User: Which surface of the target does this 84-residue minibinder cover? The target is a SycD family type III secretion chaperone from Gammaproteobacteria.

Target: MKEHEFETLQEYLQQGGSIKMLGDIDQHDLDLLSRYGSQLMNYGDYEGAKRIFYLLMRVDQWNSDYFFALGTCCQQLKQHEEAIFCFSRAGIINIEDPRSPYYAGKSYLEVGNIHYAAKSFQAAIRVCNCHSDNNWDEIAQLAKQALAPLLKEVQDV

Starting binder: MSDYFEELEELYEEIVQMVKNGEDIDDIDEVLDEFDEEFELIYQELGLDIDDDDEFEAFKEEVKESIKEGKLIDLEEILKRLNN

Structure prediction before any mutation:
């Protein structure tokens, strides 16, 4: 019996270890599946793409690109609560990328949560300012444009 | 790969091969269902939570613990910075 191995594996996974690191999972195969998921999205098969990126996320939960793609699929499927969850996880994993809070904000708008939409767009702007050497000017401008009417609406209500 | 994950790895490799062969997504989806079932069984046997609808706090705590050596800051903390 592998009782010691079981306990070691359990601790590893509880601490956030990935199946990718445990197995002989080739990055080339993960990249192949990622491209396939992207092709499904390009063809408008967001349900199929979501299934592929969900697999990728379970195999390597620390790749923010998989969560970001999942969020995009969910957003296209009008599953905005799930999209917000995915974009939030992507943002936690890759704090330097302001696109995650920006797209979370868009989904908050779709569900009518003006307060959190504004907070999300403000977070995107903050990340852009903290990493100005990464050329995030376009995301910053989009987030500011989205934020402006929300601040007026809160004041008018 | 650990013998504990042997069936999961075989299903993964089958999915990869089906994609390489250009098989229909509906056929791949059946193997994806088998992968999901095996994944849940293994995690359940290990006493691990897989998913719930309100995972923000659980995921946040897991990420914090995993990244004490890393670069991640949670989304709630970013939002707090903007409200100050």
């Amino acid at each position: 019996m592998k009782e010691h191995e079981f306990e070691t594996l359990q601790e590893y996974l509880q601490q956030g270890g990935s199946i990718k690191m445990l197995g002989d999972i080739d990055q080339h195969d993960l990249d192949l599946l990622s491209r396939y998921g992207s092709q499904l999205m390009n063809y408008g098969d967001y349900e199929g793409a979501k299934r592929i990126f969900y697999l990728l996320m379970r195999v390597d939960q620390w790749n923010s690109d998989y969560f970001f793609a999942l969020g995009t699929c969910c957003q296209q499927l009008k599953q905005h609560e799930e999209a917000i969850f995915c974009f939030s996880r992507a943002g936690i994993i890759n704090i330097e990328d302001p696109r995650s809070p920006y797209y979370a904000g868009k989904s908050y708008l779709e569900v009518g949560n003006i307060h959190y939409a504004a907070k999300s767009f403000q977070a995107a702007i903050r990340v852009c300012n903290c990493h100005s050497d990464n050329n995030w000017d376009e995301i910053a401008q989009l987030a500011k444009q989205a934020l402006a009417p929300l601040l007026k609406e809160v004041q008018d209500v | 790969m650990s013998d504990y994950f042997e069936e999961l790895e075989e299903l993964y490799e089958e999915i990869v091969q089906m994609v390489k062969n250009g098989e229909d997504i509906d056929d791949i989806d059946e193997v994806l269902d088998e992968f999901d079932e095996e994944f849940e069984l293994i995690y359940q046997e290990l006493g691990l939570d897989i998913d719930d609808d309100d995972e923000f706090e659980a995921f946040k705590e897991e990420v914090k613990e995993s990244i004490k050596e890393g670069k991640l800051i949670d989304l709630e903390e970013i939002l707090k910075r903007l409200n100050n």

Expert: Mainly a helical surface in the target's N-terminal portion, where nonpolar side chains such as L9, I19, L33 and L55 lie alongside charged D29, R51 and R58. The structures here are computed, so every effect on binding is a prediction rather than a measurement.

User: Binder I28, in helix 2, touches target Y36, while N83, in helix 4, has no regular partner. After I28Y and N83D, is binding more or less avid?

Expert: Far less avid, the prediction says, so both swaps are dropped. The variant cannot be placed reliably. Tyrosine may crowd target Y36, but the two effects cannot be separated.

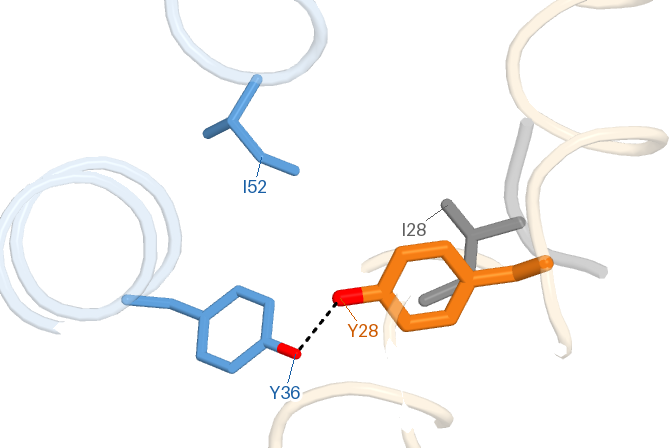
I28Y near target Y36 and I52, with the old side chain gray, the new one orange and target residues blue. The close-ups each come from a single predicted structure, whose polar contacts are dashed; only those that persist from model to model count as bonds in the text.

User: Binder F5, in helix 1, nestles among target L9, L13, I19 and L22; F56, in helix 3, meets target F85. Do F5R and F56H make a better binder?

Expert: No, a poorer one is predicted, with no dependable arrangement on the target. Arginine plausibly suits that nonpolar patch badly, though F56H may contribute.

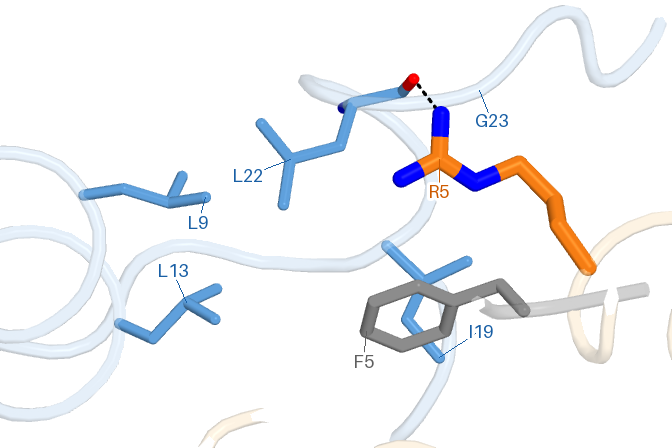
F5R with target L9, L13, I19 and L22.

User: Binder L46, in helix 2, contacts target F6, L9 and Q10, and loop residue L48 touches target L13 and Q14. How do L46W and L48K affect complex formation?

Expert: It is predicted to be disfavoured, and the new contacts are uncertain. Added bulk, added charge or both may spoil the leucines' fit.

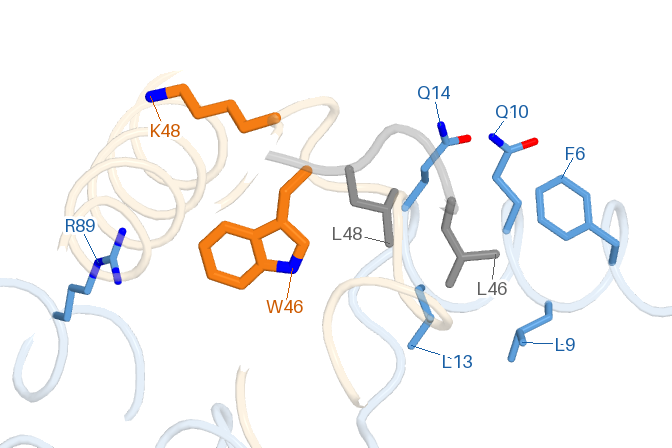
L46W and L48K overlaid on the earlier pose, near target F6, L9 and L13.

User: Binder F35, in helix 2, rests against target L55. Does F35E reduce binding?

Expert: Yes, predicted binding falls sharply, and no convincing complex emerges. Glutamate probably removes a hydrophobic contact and puts a charge where water cannot easily stabilize it.

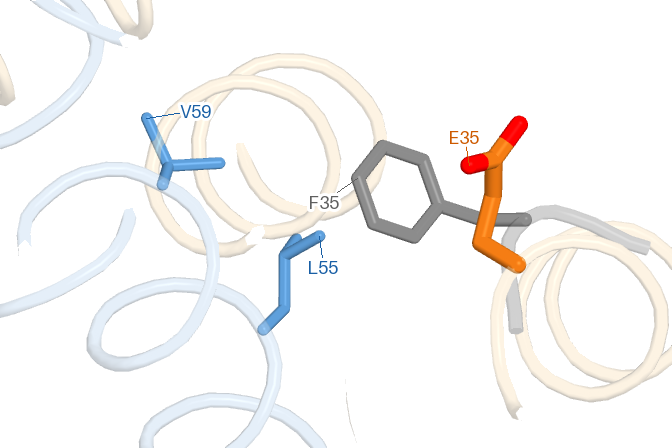
F35E overlaid on the earlier pose, beside target L55 and V59.

User: Binder F56 touches target F85. Is binding more or less avid after F56Y alone?

Expert: Apparently neither; predicted binding is about the same, so the starting design stays. The binder shifts and the tyrosine has no consistent partner, suggesting that this ring contact is dispensable.

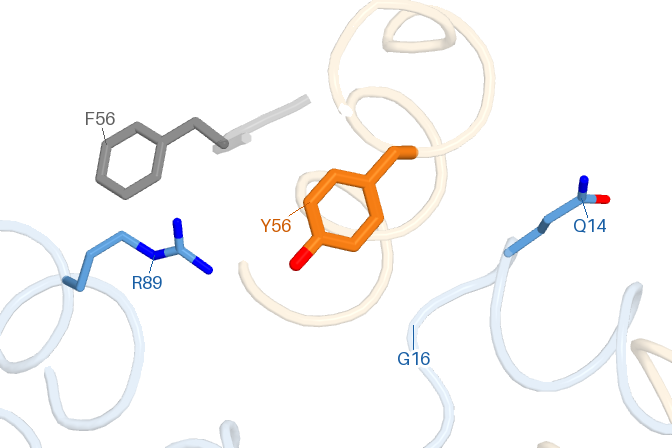
F56Y near target Q14 and R89, with the old binder overlaid on the new pose.

User: Binder loop residue D51 forms a salt bridge with target R58. Is the D51F variant a better binder?

Expert: Yes, it is predicted to be, and becomes the best design so far. The ring lies against target M57, F67 and R89. Burying nonpolar surface probably outweighs the lost bridge, especially as binder D36 and E40 also pair with target R58.

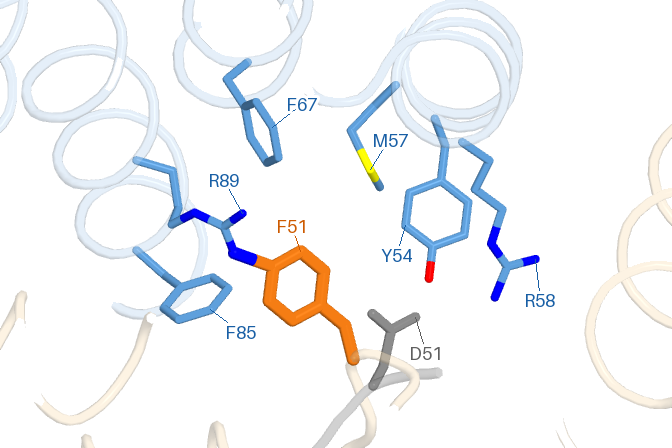
D51F among target M57, R58, F67 and R89.

User: Binder E9, in helix 1, makes no lasting target contact. What is the forecast for complex formation with E9F?

Expert: It is predicted to be favoured, so E9F is kept alongside D51F. The ring reaches target I19, L22 and G23, likely extending the hydrophobic patch around binder F5. That apparently outweighs binder M1 leaving target G23, binder L46 leaving target L9, and binder E13 approaching the like charge of target D29.

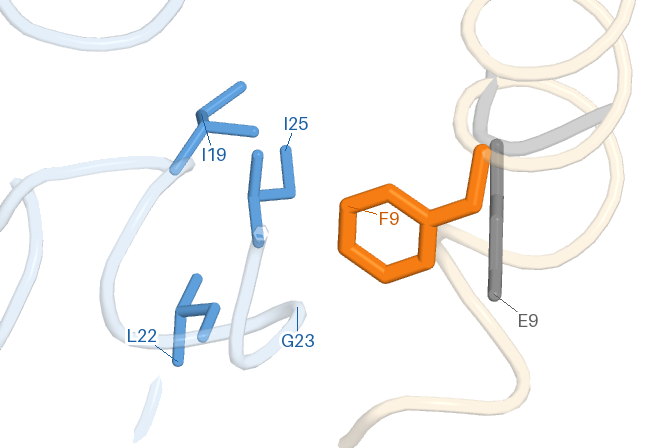
E9F beside target I19, L22 and G23.

User: In this design, binder F51 leans on target F85. Does F51W reduce binding?

Expert: No, predicted binding holds. Tryptophan touches target Y54, M57, L70, E82, F85 and C86, yet the wider reach brings no gain. Phenylalanine may already supply the useful burial, and it stays.

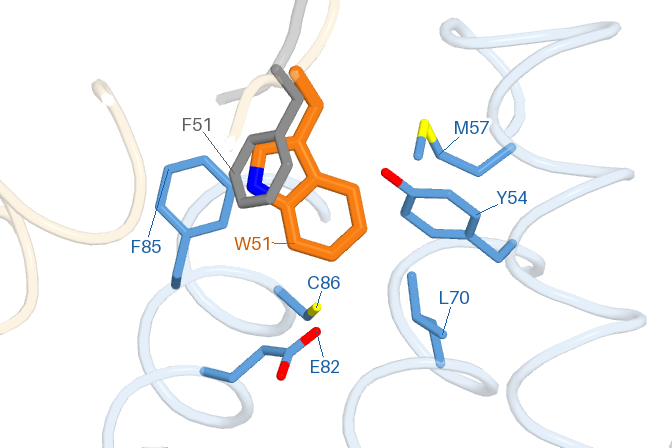
F51W among target Y54, M57, L70 and F85.

User: Binder Y12, in helix 1, sits against target I25, L30 and L33. More or less avid after Y12R?

Expert: Much less avid, by prediction, with no trustworthy placement. These aliphatic side chains likely welcome an aromatic ring but cannot compensate for burying arginine's charge.

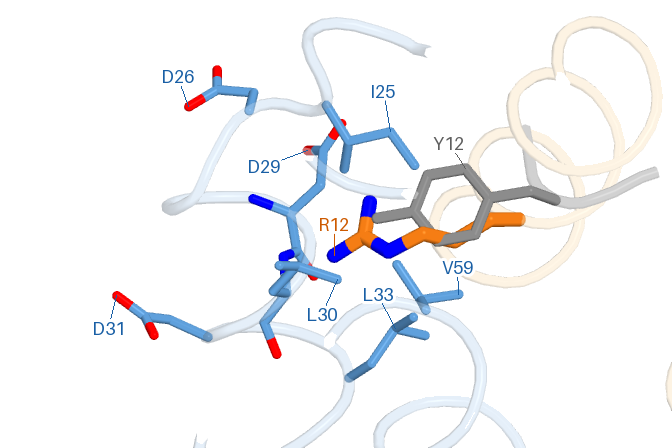
Y12R overlaid on the earlier pose, near target I25, L30 and L33.

User: Binder loop residue I73 only grazes target H115 and V154. Does I73L beat the best design so far?

Expert: No, they are predicted to be on par, so isoleucine stays. Leucine finds no persistent contact, consistent with a conservative swap at the interface's fringe.

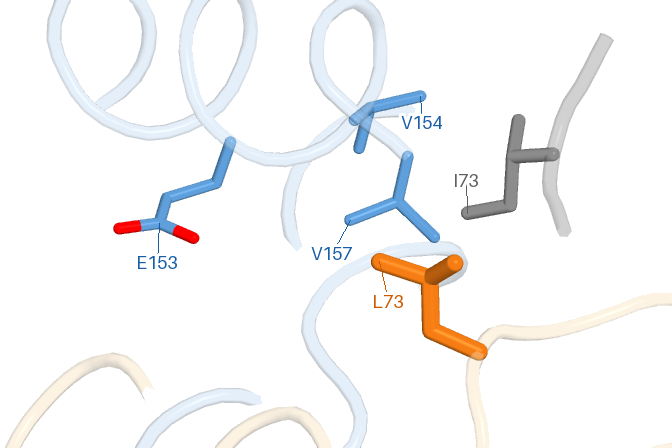
I73L near target E153, V154 and V157, with the old binder overlaid on the new pose.

User: In the binder's loops, I50 has no regular partner and V63 just brushes target N113. Predict the effect of I50P with V63P on complex formation.

Expert: It is expected to be favoured, and both swaps are carried forward. Neither proline holds onto the target, so direct contacts do not explain the gain. The binder shifts, separating its E13 from target D29, though also its F5 from target L13 and its Y43 from target I19. Stiffer loops or reduced repulsion might help, but neither swap can be credited alone.

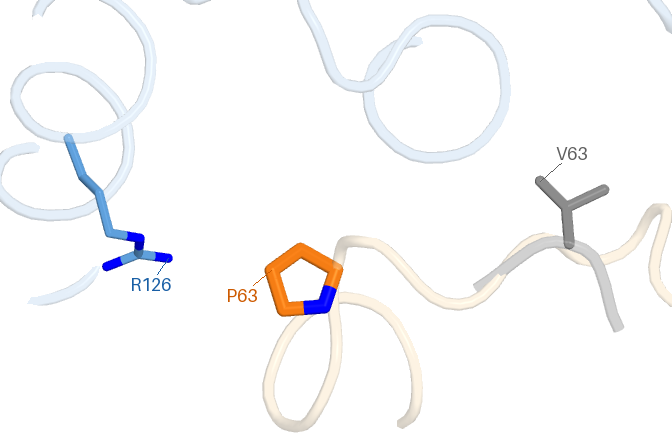
V63P and target R126, with the old binder overlaid on the new pose.

User: Binder F59, in helix 3, lacks a stable target contact. Does F59R reduce binding?

Expert: No, computed binding holds, though the swap is not kept. Arginine reaches target I92. Changes elsewhere may cancel out: for example, binder S66 gains a hydrogen bond to the backbone of target I93, while binder E55 loses its salt bridge to target R89.

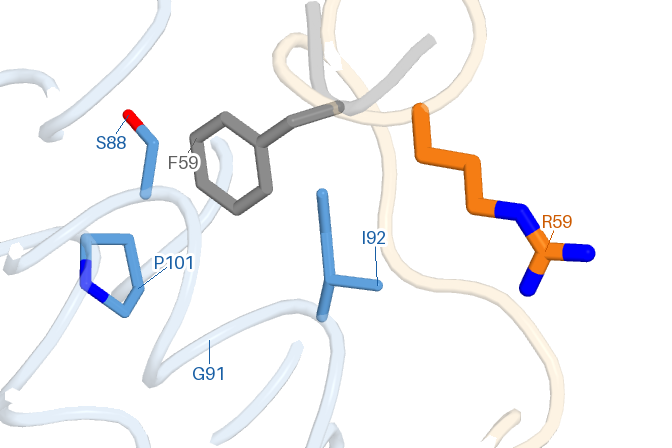
F59R near target S88, G91 and I92.

User: Binder F51 now touches target M57 and F67, and binder F56 meets target F85. Is binding more or less avid with F51W and F56Y together?

Expert: Neither, as modelled, so both phenylalanines stay. Tryptophan meets target M57 and Q61, tyrosine keeps target F85, and binder I67 gains contacts with target E81, V111 and N113. As with the separate swaps, these aromatics seem interchangeable.

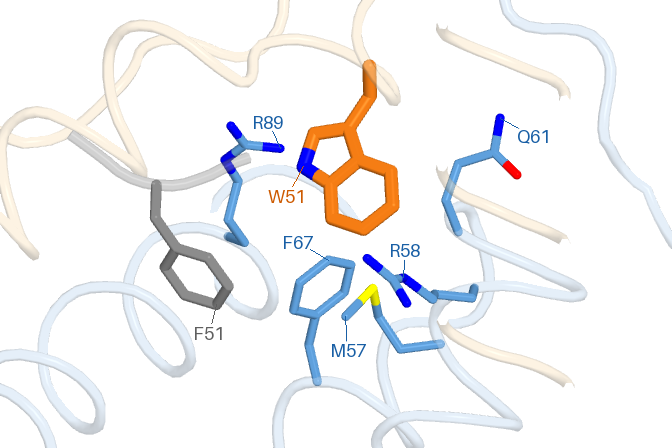
F51W near target M57, Q61 and F67, with the old binder overlaid on the new pose.

User: Binder L8, in helix 1, touches target I19, while L79, in helix 4, now has no regular partner. Do L8R and L79I make a better binder?

Expert: No, a far poorer one is predicted. Neither new side chain engages the target consistently, and binder S2 loses target L9. Replacing a hydrophobic contact with a charge is the likelier cause, although L8R is not examined alone.

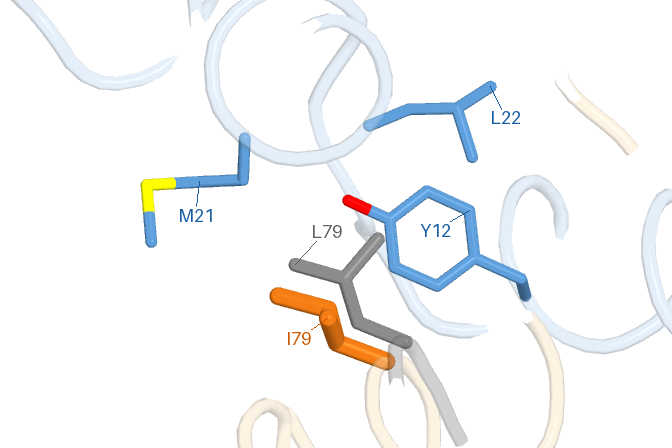
L79I with target Y12, M21 and L22.

User: Binder V19, in helix 1, contacts target L32, L33 and Y36. What does V19F do to complex formation?

Expert: It is predicted to leave it about unchanged, so valine stays. The ring keeps target L33 and Y36. Binder I25 gains contacts while binder Y12, V16 and I28 lose some, suggesting that the bulk merely redistributes the packing.

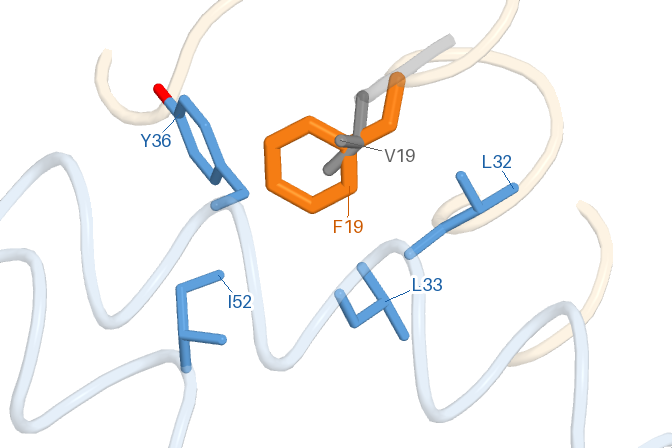
V19F beside target L32, L33 and Y36.

User: Binder L75, in helix 4, has no lasting hold on the target. Does L75D reduce binding?

Expert: No, predicted binding stays level, and the swap is left out. The binder shifts and aspartate forms a salt bridge with target R126. Losses elsewhere, including binder F51's contact with target F67, may offset it.

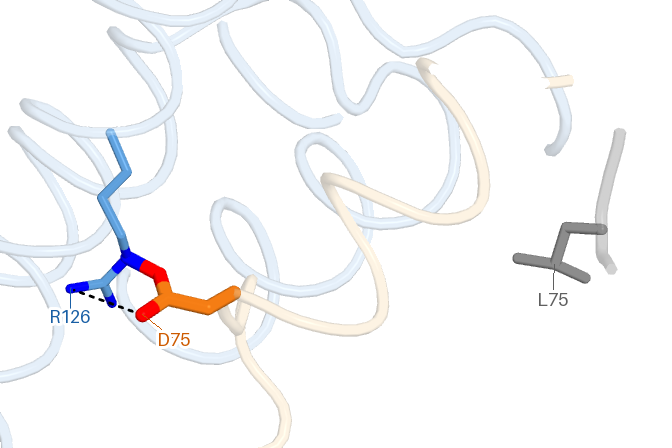
L75D and target R126, with the old binder overlaid on the new pose.

User: Binder F59 still has no regular partner. More or less avid after F59W?

Expert: Apparently neither; modelled binding looks unchanged. Tryptophan reaches target F85 and I92, while binder S2 loses target L9. As with arginine, contacts from this position seem to add little overall.

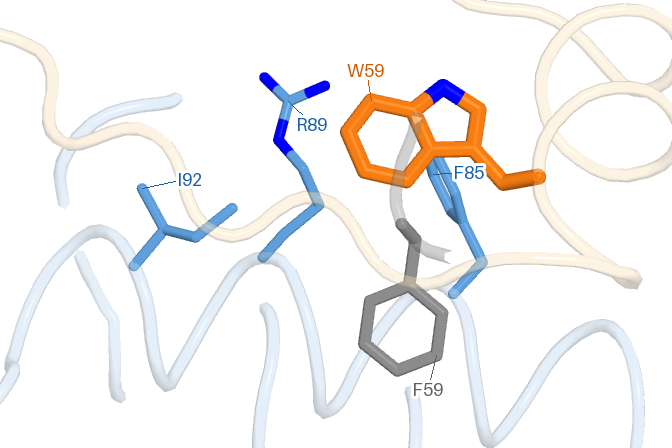
F59W near target F85, R89 and I92, with the old binder overlaid on the new pose.

User: Which design is best overall?

Expert: The one carrying E9F, I50P, D51F and V63P. It is predicted to bind far better than the start, with a confidently modelled interface.

Final binder: MSDYFEELFELYEEIVQMVKNGEDIDDIDEVLDEFDEEFELIYQELGLDPFDDDEFEAFKEEPKESIKEGKLIDLEEILKRLNN

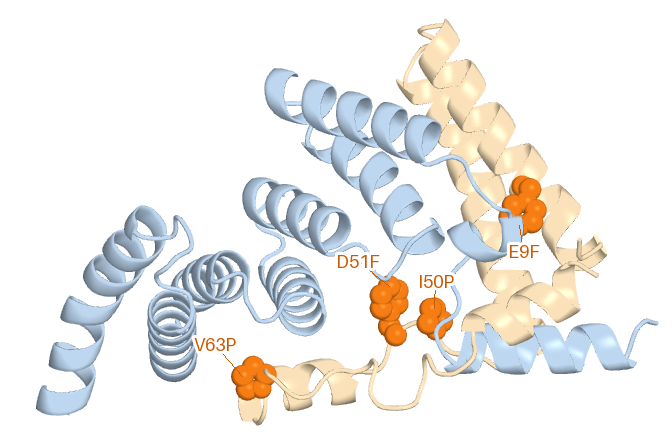
The final complex, with the target pale blue, the binder pale orange and side chains that differ from the start as orange spheres.

User: What does this target want from a binder?

Expert: The predictions favor hydrophobic cover from binder helices 1 and 2. The clearest cases are aromatic: Y12 against target I25, L30 and L33, F35 against target L55, and F9 against target I19 and L22. Binder position 51 also favors a ring, either phenylalanine or tryptophan, and the loop prolines at 50 and 63 help when introduced together.

In the modelled interface, binder D29, D33, D36 and E40 pair with target R51 or R58, and binder K20 with target D29, although no swap tests these bridges.

Extra contacts from binder positions 59 and 75 bring no predicted gain, nor does a ring at 19. Evidence from paired swaps tentatively favors keeping binder F5, L8, I28, L46 and L48 nonpolar and near their present size. Above all, the predictions favor keeping charge out of the hydrophobic face, as Y12R and F35E illustrate.